Near the middle of this site, at the end of a helix, the target presents a glutamate, and one whole loop of the starting binder gathers around it. Another glutamate follows directly in the chain. Some distance away, on a strand, an arginine offers the opposite charge. The target is the DUF7587 domain-containing protein from the pearl oyster Pinctada imbricata, and the binder is a nanobody.

Target sequence: MNTVDNQDLSYEINNQYNDKFVYRLLNEMEMPEQGLKAKNPSASVSIQEHVENGSWGRPSQFISTAASFDALKQFATRSVSPRKRIVKIDLRKVEESTEAAVFDLTSKENRENYLTSEKAQNFARKFQEVLIRGYIPADCIEVISDEQVFRE

Starting nanobody: QVQLVESGGGLVQAGGSLRLSCAASGFTGIPHKKYWYRQAPGKEREWVAAIFGLFGSKRYADSVKGRFTISRDNAKNTVYLQMNSLKPEDTAVYYCNVREDDPTPPKTEYWGQGTQVTVSA

Modelled complex:
Amino acid sequence: MNTVDNQDLSYEINNQYNDKFVYRLLNEMEMPEQGLKAKNPSASVSIQEHVENGSWGRPSQFISTAASFDALKQFATRSVSPRKRIVKIDLRKVEESTEAAVFDLTSKENRENYLTSEKAQNFARKFQEVLIRGYIPADCIEVISDEQVFRE
Amino acid sequence: QVQLVESGGGLVQAGGSLRLSCAASGFTGIPHKKYWYRQAPGKEREWVAAIFGLFGSKRYADSVKGRFTISRDNAKNTVYLQMNSLKPEDTAVYYCNVREDDPTPPKTEYWGQGTQVTVSA
Repeated sequence: MNTVDNQDLSYEINNQYNDKFVYRLLNEMEMPEQGLKAKNPSASVSIQEHVENGSWGRPSQFISTAASFDALKQFATRSVSPRKRIVKIDLRKVEESTEAAVFDLTSKENRENYLTSEKAQNFARKFQEVLIRGYIPADCIEVISDEQVFRE
Repeated sequence: QVQLVESGGGLVQAGGSLRLSCAASGFTGIPHKKYWYRQAPGKEREWVAAIFGLFGSKRYADSVKGRFTISRDNAKNTVYLQMNSLKPEDTAVYYCNVREDDPTPPKTEYWGQGTQVTVSA
């Protein structure tokens, strides 16, 4: 592939860290410098119920994220929050530091396995939904913009 | 029906190597957490290694770090344990264990029947 014998170690390290990122529109109460916590980390809410009912459902152990920044921006226009804050989350760091369960609903196989209704499957596909159970440490989180979204 | 079938055990001299396999079938998706345990005669079953998550993160018991390597092939739904520099104290029945990240109780857990590993001095 490359003609140079001495491969740059920074290239391998950088390639490792760029495997997968997901994005979240923060609610007004979330403080990313403290990490992000599910509303009820000890709950046993099904993935179908979490996705189908959204904020109308009971508090769950899942933190919703989107694998597509563009899809998240479209959903951000529907938020009533006066300030729109978006974070970028490094899934590799989350998995390695917390052993957290991650449910990747961008996969059709996973949507069919965990979601029973057409409504939930369509939402998860369009949103590019990835669920993280429990907690996301602050060092896995980067605030990427909170003023540019609401300016227009 | 979920089934876990271990293979690759046997008799080996100290310092030798063995590779264990655990083939899983009957799952509707790929289980996220896969484990190896072992149980020596007269002792409690103990955890050995784990592989989990999207990226295949790995954990090892202190007694096996640097000697054992867990790996997986998601296309075959198979998990492996490469055991190097084997010692007589590694003699045990080795069990494959799979746990679903099930959001509701009871938690779903599966065990294989085990494969014997015997390490002679």

Numbers run sequentially along each chain. The helix glutamates are E95 and E96, and the strand arginine is R133. In the starting design, the binder's CDR2 loop covered E95 with F52, F55 and S57, while R59 paired with the target's E99. From CDR3, D101 formed a salt bridge with R133. Every structure and every change in binding described here is a model's prediction; none was observed in an experiment.

**Trial 1: F52Y, K58T, T104D**

Two of these mutations were in CDR2 and one was in CDR3. F52 packed against the target's E95 and E99. K58 had no lasting partner, and T104 only brushed S44 and S46. Y52 would add a hydroxyl to the ring, T58 would remove a positive charge, and D104 would add a negative one.

Computed binding went down sharply, and the starting design remained the best so far. The model could not settle on a trustworthy placement for this variant, so there were no contacts to explain the drop, and none of the three mutations can be singled out.

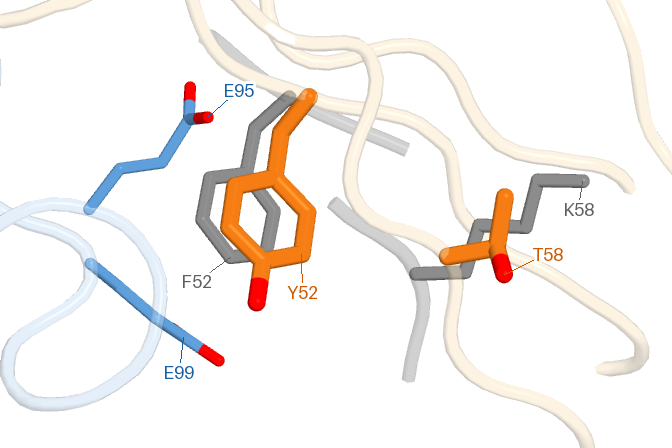
F52Y and K58T near the target's E95 and E99, with the old side chains in gray, the new ones in orange and the target's residues in blue. Each close-up shows one of several predicted models, with close polar atoms joined by dashes; the description keeps to bonds found in a majority of the models.

**Trial 2: F52L, D101S, D102A**

F52 was changed again, this time to a smaller, non-aromatic leucine. In CDR3, two neighboring acids were replaced. D101 packed on the target's A101 and F103 and held the salt bridge with R133, while D102 sat loosely beside R133.

The variant scored below the starting design, which was kept. L52 still packed on E95, and on E96 as well. S101 made only passing contact, and the salt bridge was gone, though the backbone of A102 now hydrogen-bonded to R133. The binder also shifted, and R59 lost its salt bridge with E99. Removing negative charge opposite R133 probably hurt, but F52L may have contributed.

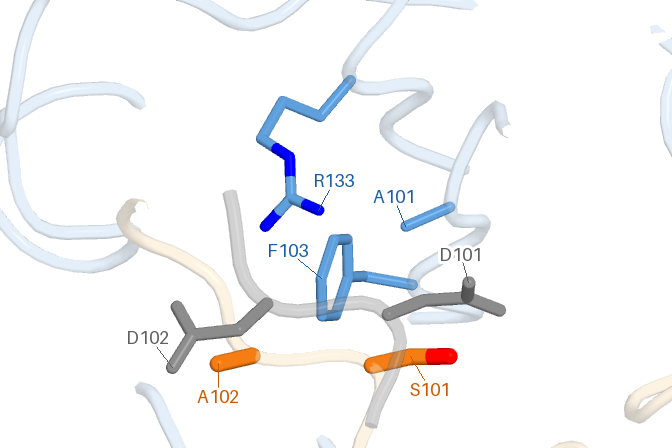
D101S and D102A near the target's A101, F103 and R133, with the old binder laid onto the new pose.

**Trial 3: F55Y, G56A**

F55, near the tip of CDR2, packed on the target's D19, K20, L91, R92 and E95, and its backbone hydrogen-bonded to E95. G56 next to it came close to E95 without a firm contact. The mutations added a hydroxyl at 55 and a methyl group at 56.

This pair was disfavored by the calculation, so the starting design stayed in place. Y55 kept its backbone bond to E95 and packed on Y17, L91 and R92, but no longer on D19, K20 or E95. The narrower packing may be part of the reason; the trial does not separate the two mutations.

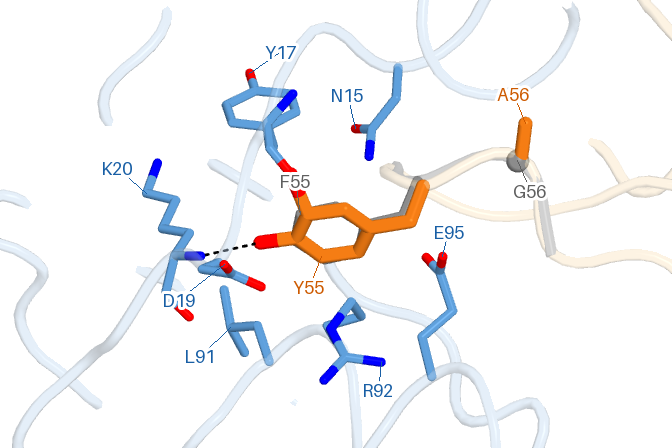
F55Y and G56A near the target's Y17, K20, L91, R92 and E95, with the old binder laid onto the new pose.

**Trial 4: G53R, L54I, K107D**

G53 sat near E95 without a firm contact. L54 packed on the target's V102, and its backbone hydrogen-bonded to E95. K107, late in CDR3, had no steady partner. The mutations put a long, positive side chain at 53, moved a branch at 54, and reversed the charge at 107.

The modelled interface improved, and this became the best design so far. D107 formed a salt bridge with R133, a natural match of opposite charges and a plausible source of some of the gain. The backbone of R53 hydrogen-bonded to E95, and I54 packed on E95 as well as V102. The binder's K33 also reached the backbone of A100. With three mutations made together, the credit cannot be divided.

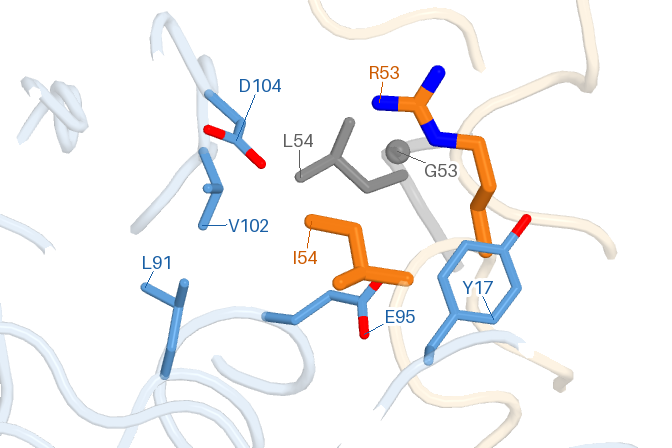
G53R and L54I near the target's Y17, L91, E95 and V102.

**Trial 5: F55Y, D101E**

F55Y came back in the new background, joined by D101E, which lengthens the side chain but keeps its charge. F55 now packed on the target's Y17, N18, K20, L91, R92 and E95, and D101 packed on A101.

Computed binding was essentially unchanged, and the trial 4 design was retained. Y55 kept most of its packing and its backbone bond to E95, and E101 still packed on A101. Both mutations were conservative, keeping the ring at 55 and the acid at 101, which fits the flat result.

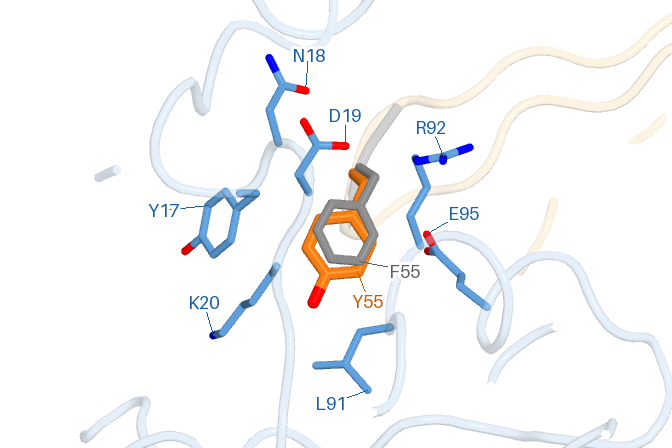
F55Y near the target's Y17, K20, L91, R92 and E95.

**Trial 6: F52I, S57K, T104N**

F52 now packed on E95 and E96. S57 hydrogen-bonded to the target's R92 and E96, and T104 packed on S44. The mutations replaced a ring with a branched aliphatic chain, a small hydroxyl with a long positive chain, and threonine with a slightly larger amide.

The calculation strongly disfavored the set, so the best design so far did not change. As in trial 1, the model found no placement it could trust, which leaves the cause open.

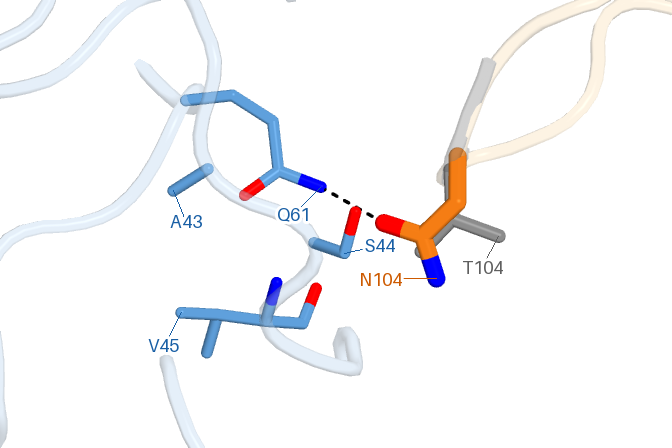
T104N near the target's A43, S44, V45 and Q61.

**Trial 7: R53Q, I54F, S57T**

All three mutations were in CDR2. R53 offered its backbone to E95, I54 packed on E95 and V102, and S57 hydrogen-bonded to R92 and E96.

The variant scored below the best design so far, which was kept. Q53 made the same backbone bond as R53. F54 lost its packing on V102, and T57 no longer held its hydrogen bonds. The added bulk at 54 and 57 may have fitted poorly, although the two effects cannot be told apart.

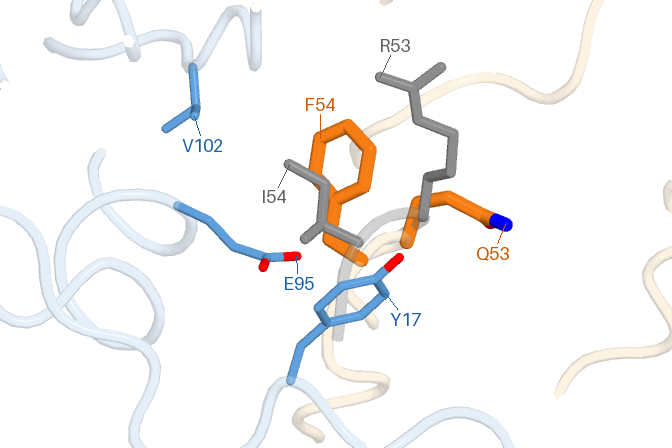
I54F and R53Q near the target's Y17, E95 and V102.

**Trial 8: I54L, D102F**

I54L restored the starting residue at a position touching E95 and V102. D102F replaced an acid, whose backbone hydrogen-bonded to R133, with a large aromatic residue.

Computed binding went down a long way, and the trial 4 design held its place. L54 made the same contacts as I54, so suspicion falls on position 102. F102 packed on the target's I47, F103 and Y114 but gave up the bond to R133, and P105 lost its packing there too. Losing the acid beside R133 may have mattered, even though D101 regained its salt bridge.

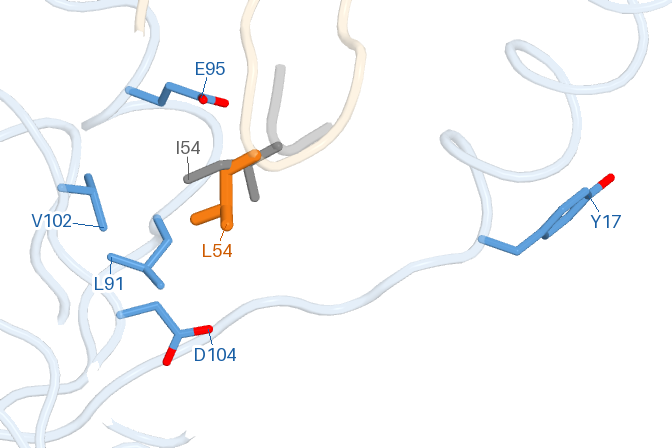
I54L near the target's Y17, L91, E95 and V102.

**Trial 9: D107S, T108K**

D107 held the salt bridge with R133 gained in trial 4, and S107 would give up that charge for a small hydroxyl. T108 touched nothing steadily, and K108 would add a positive charge.

This pair was strongly favored by the calculation and became the best design so far. S107 hydrogen-bonded to R133, while K108 still had no steady contact. Elsewhere, K33 bonded to the backbone of E95, and P105 packed on S42 and Q61. Those extra contacts may help, but they do not clearly explain so large a gain, nor do they show which mutation drove it.

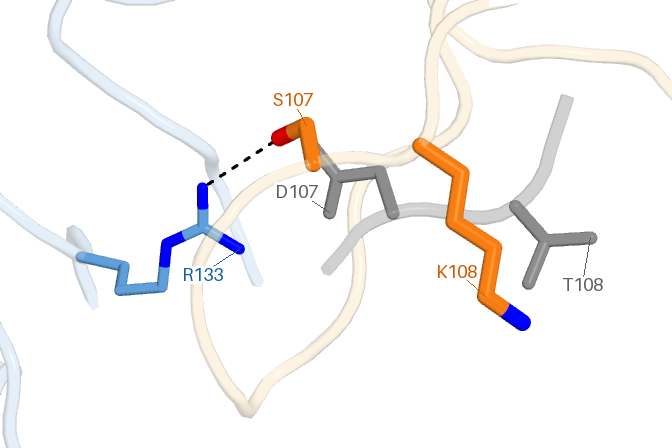
D107S and T108K near the target's R133.

**Trial 10: R59I, P103Q, S107K**

R59 now packed on E96 and formed a salt bridge with it. P103 packed on I47, F103 and Y114, and its backbone bonded to Q61. S107 had its hydrogen bond to R133.

Modelled binding deteriorated badly, leaving the trial 9 design as the best. I59 barely met E96. Q103 kept the bond to Q61, and its side chain bonded to the backbone of I47. K107 reached the backbone of T98 but lay against R133. Losing one charge pair and crowding two positive charges together probably both hurt.

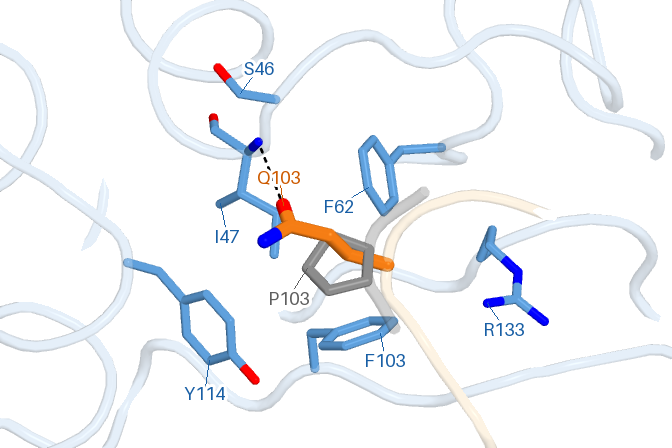
P103Q near the target's I47, F62, F103, Y114 and R133.

**Trial 11: F52Y, P105Q**

F52Y returned, at a position packing on E95 and E96. P105 packed on the target's S42, Q61 and R133, and Q105 would swap its compact ring for a polar chain.

The calculation saw little difference, and the best design so far was unchanged. Y52 packed on both glutamates just as F52 had. Q105 lost the packing but made a backbone bond to R133. K33 and S57 lost hydrogen bonds while I30 and T104 gained contacts, so gains and losses may have roughly cancelled.

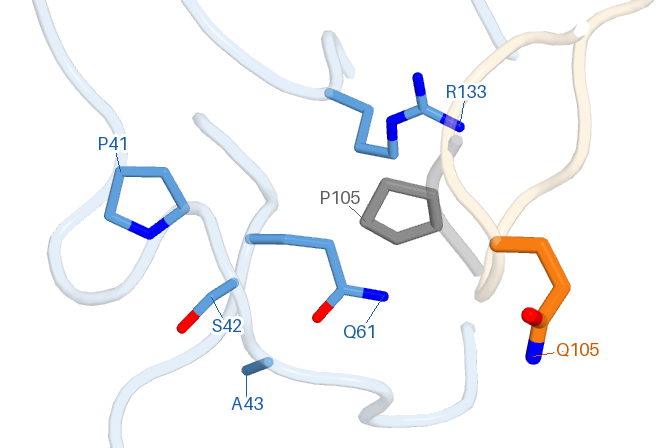
P105Q near the target's S42, A43, Q61 and R133.

**Trial 12: R99S, D101L, S107R**

These mutations were spread through CDR3. The side chain of R99 hydrogen-bonded to the backbone of T98, D101 packed on A101, and S107 bonded to R133.

The variant scored far below the best design so far, which was kept. S99 had no steady contact, L101 packed on F103, and R107 only grazed T98 and R133. An acid had been removed and a positive charge added near the target's arginine, so repulsion is a likely factor.

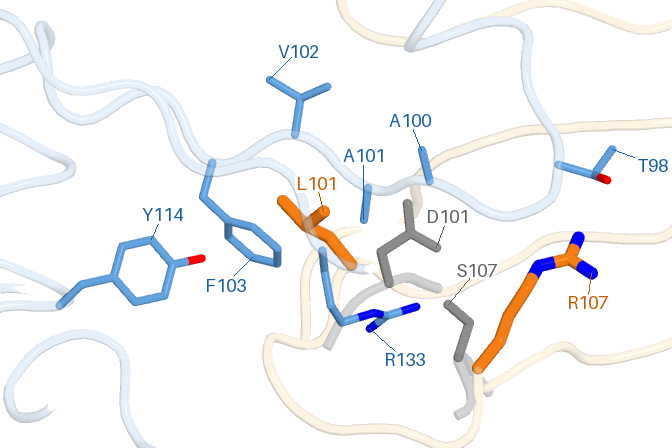
D101L and S107R near the target's T98, A101, F103 and R133.

**Trial 13: P106W, S107W**

P106 lightly touched R133, and S107 hydrogen-bonded to it. Both became tryptophan, the bulkiest side chain.

Computed binding fell steeply, and the trial 9 design stayed on top. W106 and W107 made only glancing contacts, the bond from 107 to R133 was gone, and P105 moved off Q61 and R133. Two large rings side by side probably crowded this stretch.

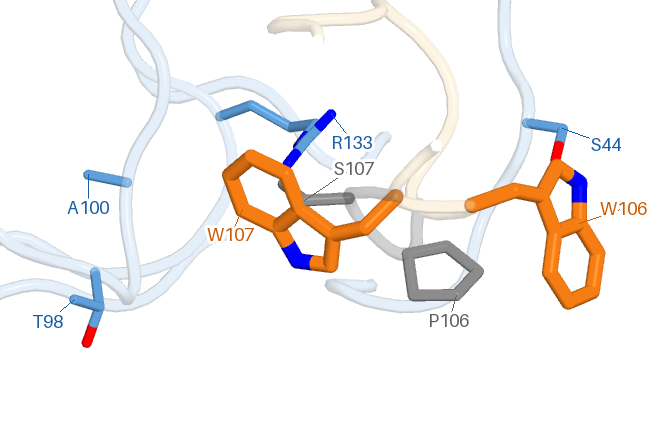
S107W and P106W near the target's S44, T98, A100 and R133.

**Trial 14: F55L, G56P, R99Y**

F55 packed on K20, L91 and R92, with its backbone bonded to E95. G56 passed near Y11, and R99 held the backbone of T98.

The calculation came down heavily against this set, and the best design so far stood. L55 lost both its firm packing and its bond to E95, P56 touched nothing steadily, and Y99 packed on T98 without the hydrogen bond. Leucine, smaller and without a ring, probably covers this patch less well, but the other two mutations may share the blame.

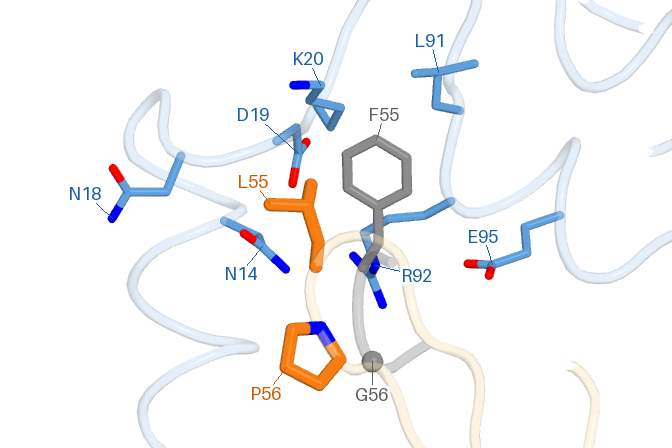
F55L and G56P near the target's N18, K20, L91, R92 and E95.

**Trial 15: S57Y, K58R, P103E**

S57 hydrogen-bonded to E96, and K58 now formed a salt bridge with the target's D8. P103 packed on I47, F103 and Y114, with its backbone bonded to Q61.

Modelled binding dropped far below the best design so far, which was kept. Y57 bonded to E95 and packed on R92, but the backbones of R53 and F55 lost their bonds to E95. R58 no longer paired with D8, despite keeping the charge. E103 held on to Q61 and I47 but not F103. The bulk of Y57 may have disturbed CDR2, though the trial does not isolate it.

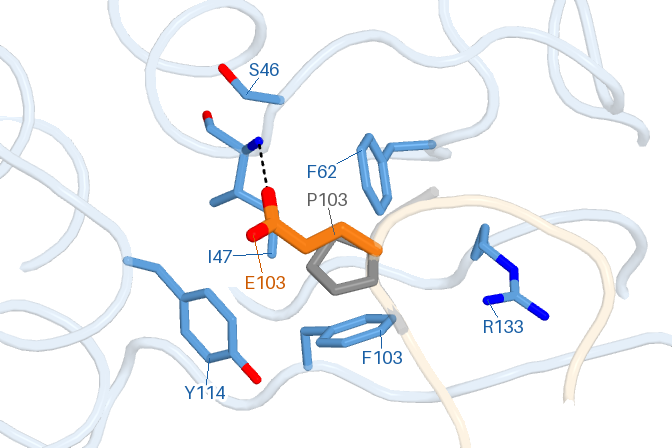
P103E near the target's I47, F62, F103, Y114 and R133.

**The final design**

The best design overall was the one from trial 9. It differs from the start by G53R, L54I, K107S and T108K, and its predicted binding is far better.

Final nanobody: QVQLVESGGGLVQAGGSLRLSCAASGFTGIPHKKYWYRQAPGKEREWVAAIFRIFGSKRYADSVKGRFTISRDNAKNTVYLQMNSLKPEDTAVYYCNVREDDPTPPSKEYWGQGTQVTVSA

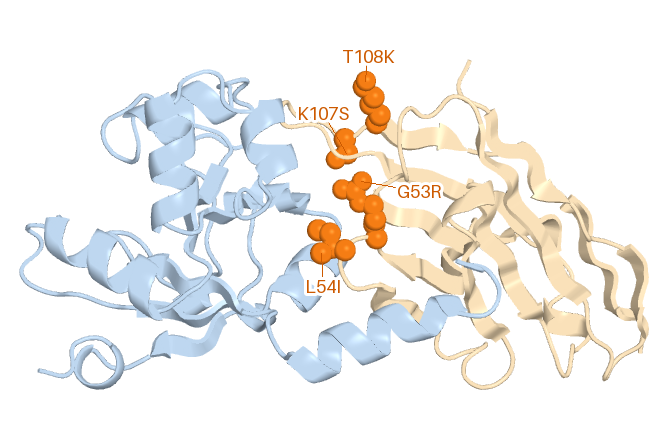
The whole final complex, with the target in pale blue, the binder in pale orange, and the side chains that differ from the start as orange spheres.

**What this target wants**

The predictions favor a CDR2 that closes over E95 and E96. Position 52 appears to want an aromatic ring: tyrosine matched phenylalanine in trial 11, while leucine and isoleucine appeared only in weaker variants. Position 55 also seems to want a ring, with tyrosine neutral once and worse once, and leucine much worse in company. An aliphatic side chain suits 54, and a small serine suits 57, where every larger replacement came in a losing set. Lysine at 58 and arginine at 59 supply positive charge for D8 and E96.

In CDR3, the predictions favor R99 for the backbone of T98, an acid at 101, aspartate at 102 and proline at 103, while 105 tolerated glutamine. Position 107, facing R133, did best with serine. Aspartate was part of an earlier gain, while lysine, arginine and tryptophan all came in much weaker sets. The things to avoid are added positive charge or large rings beside R133, and loss of the ring at 55. Most of these mutations were tried in groups, so these are leanings rather than rules.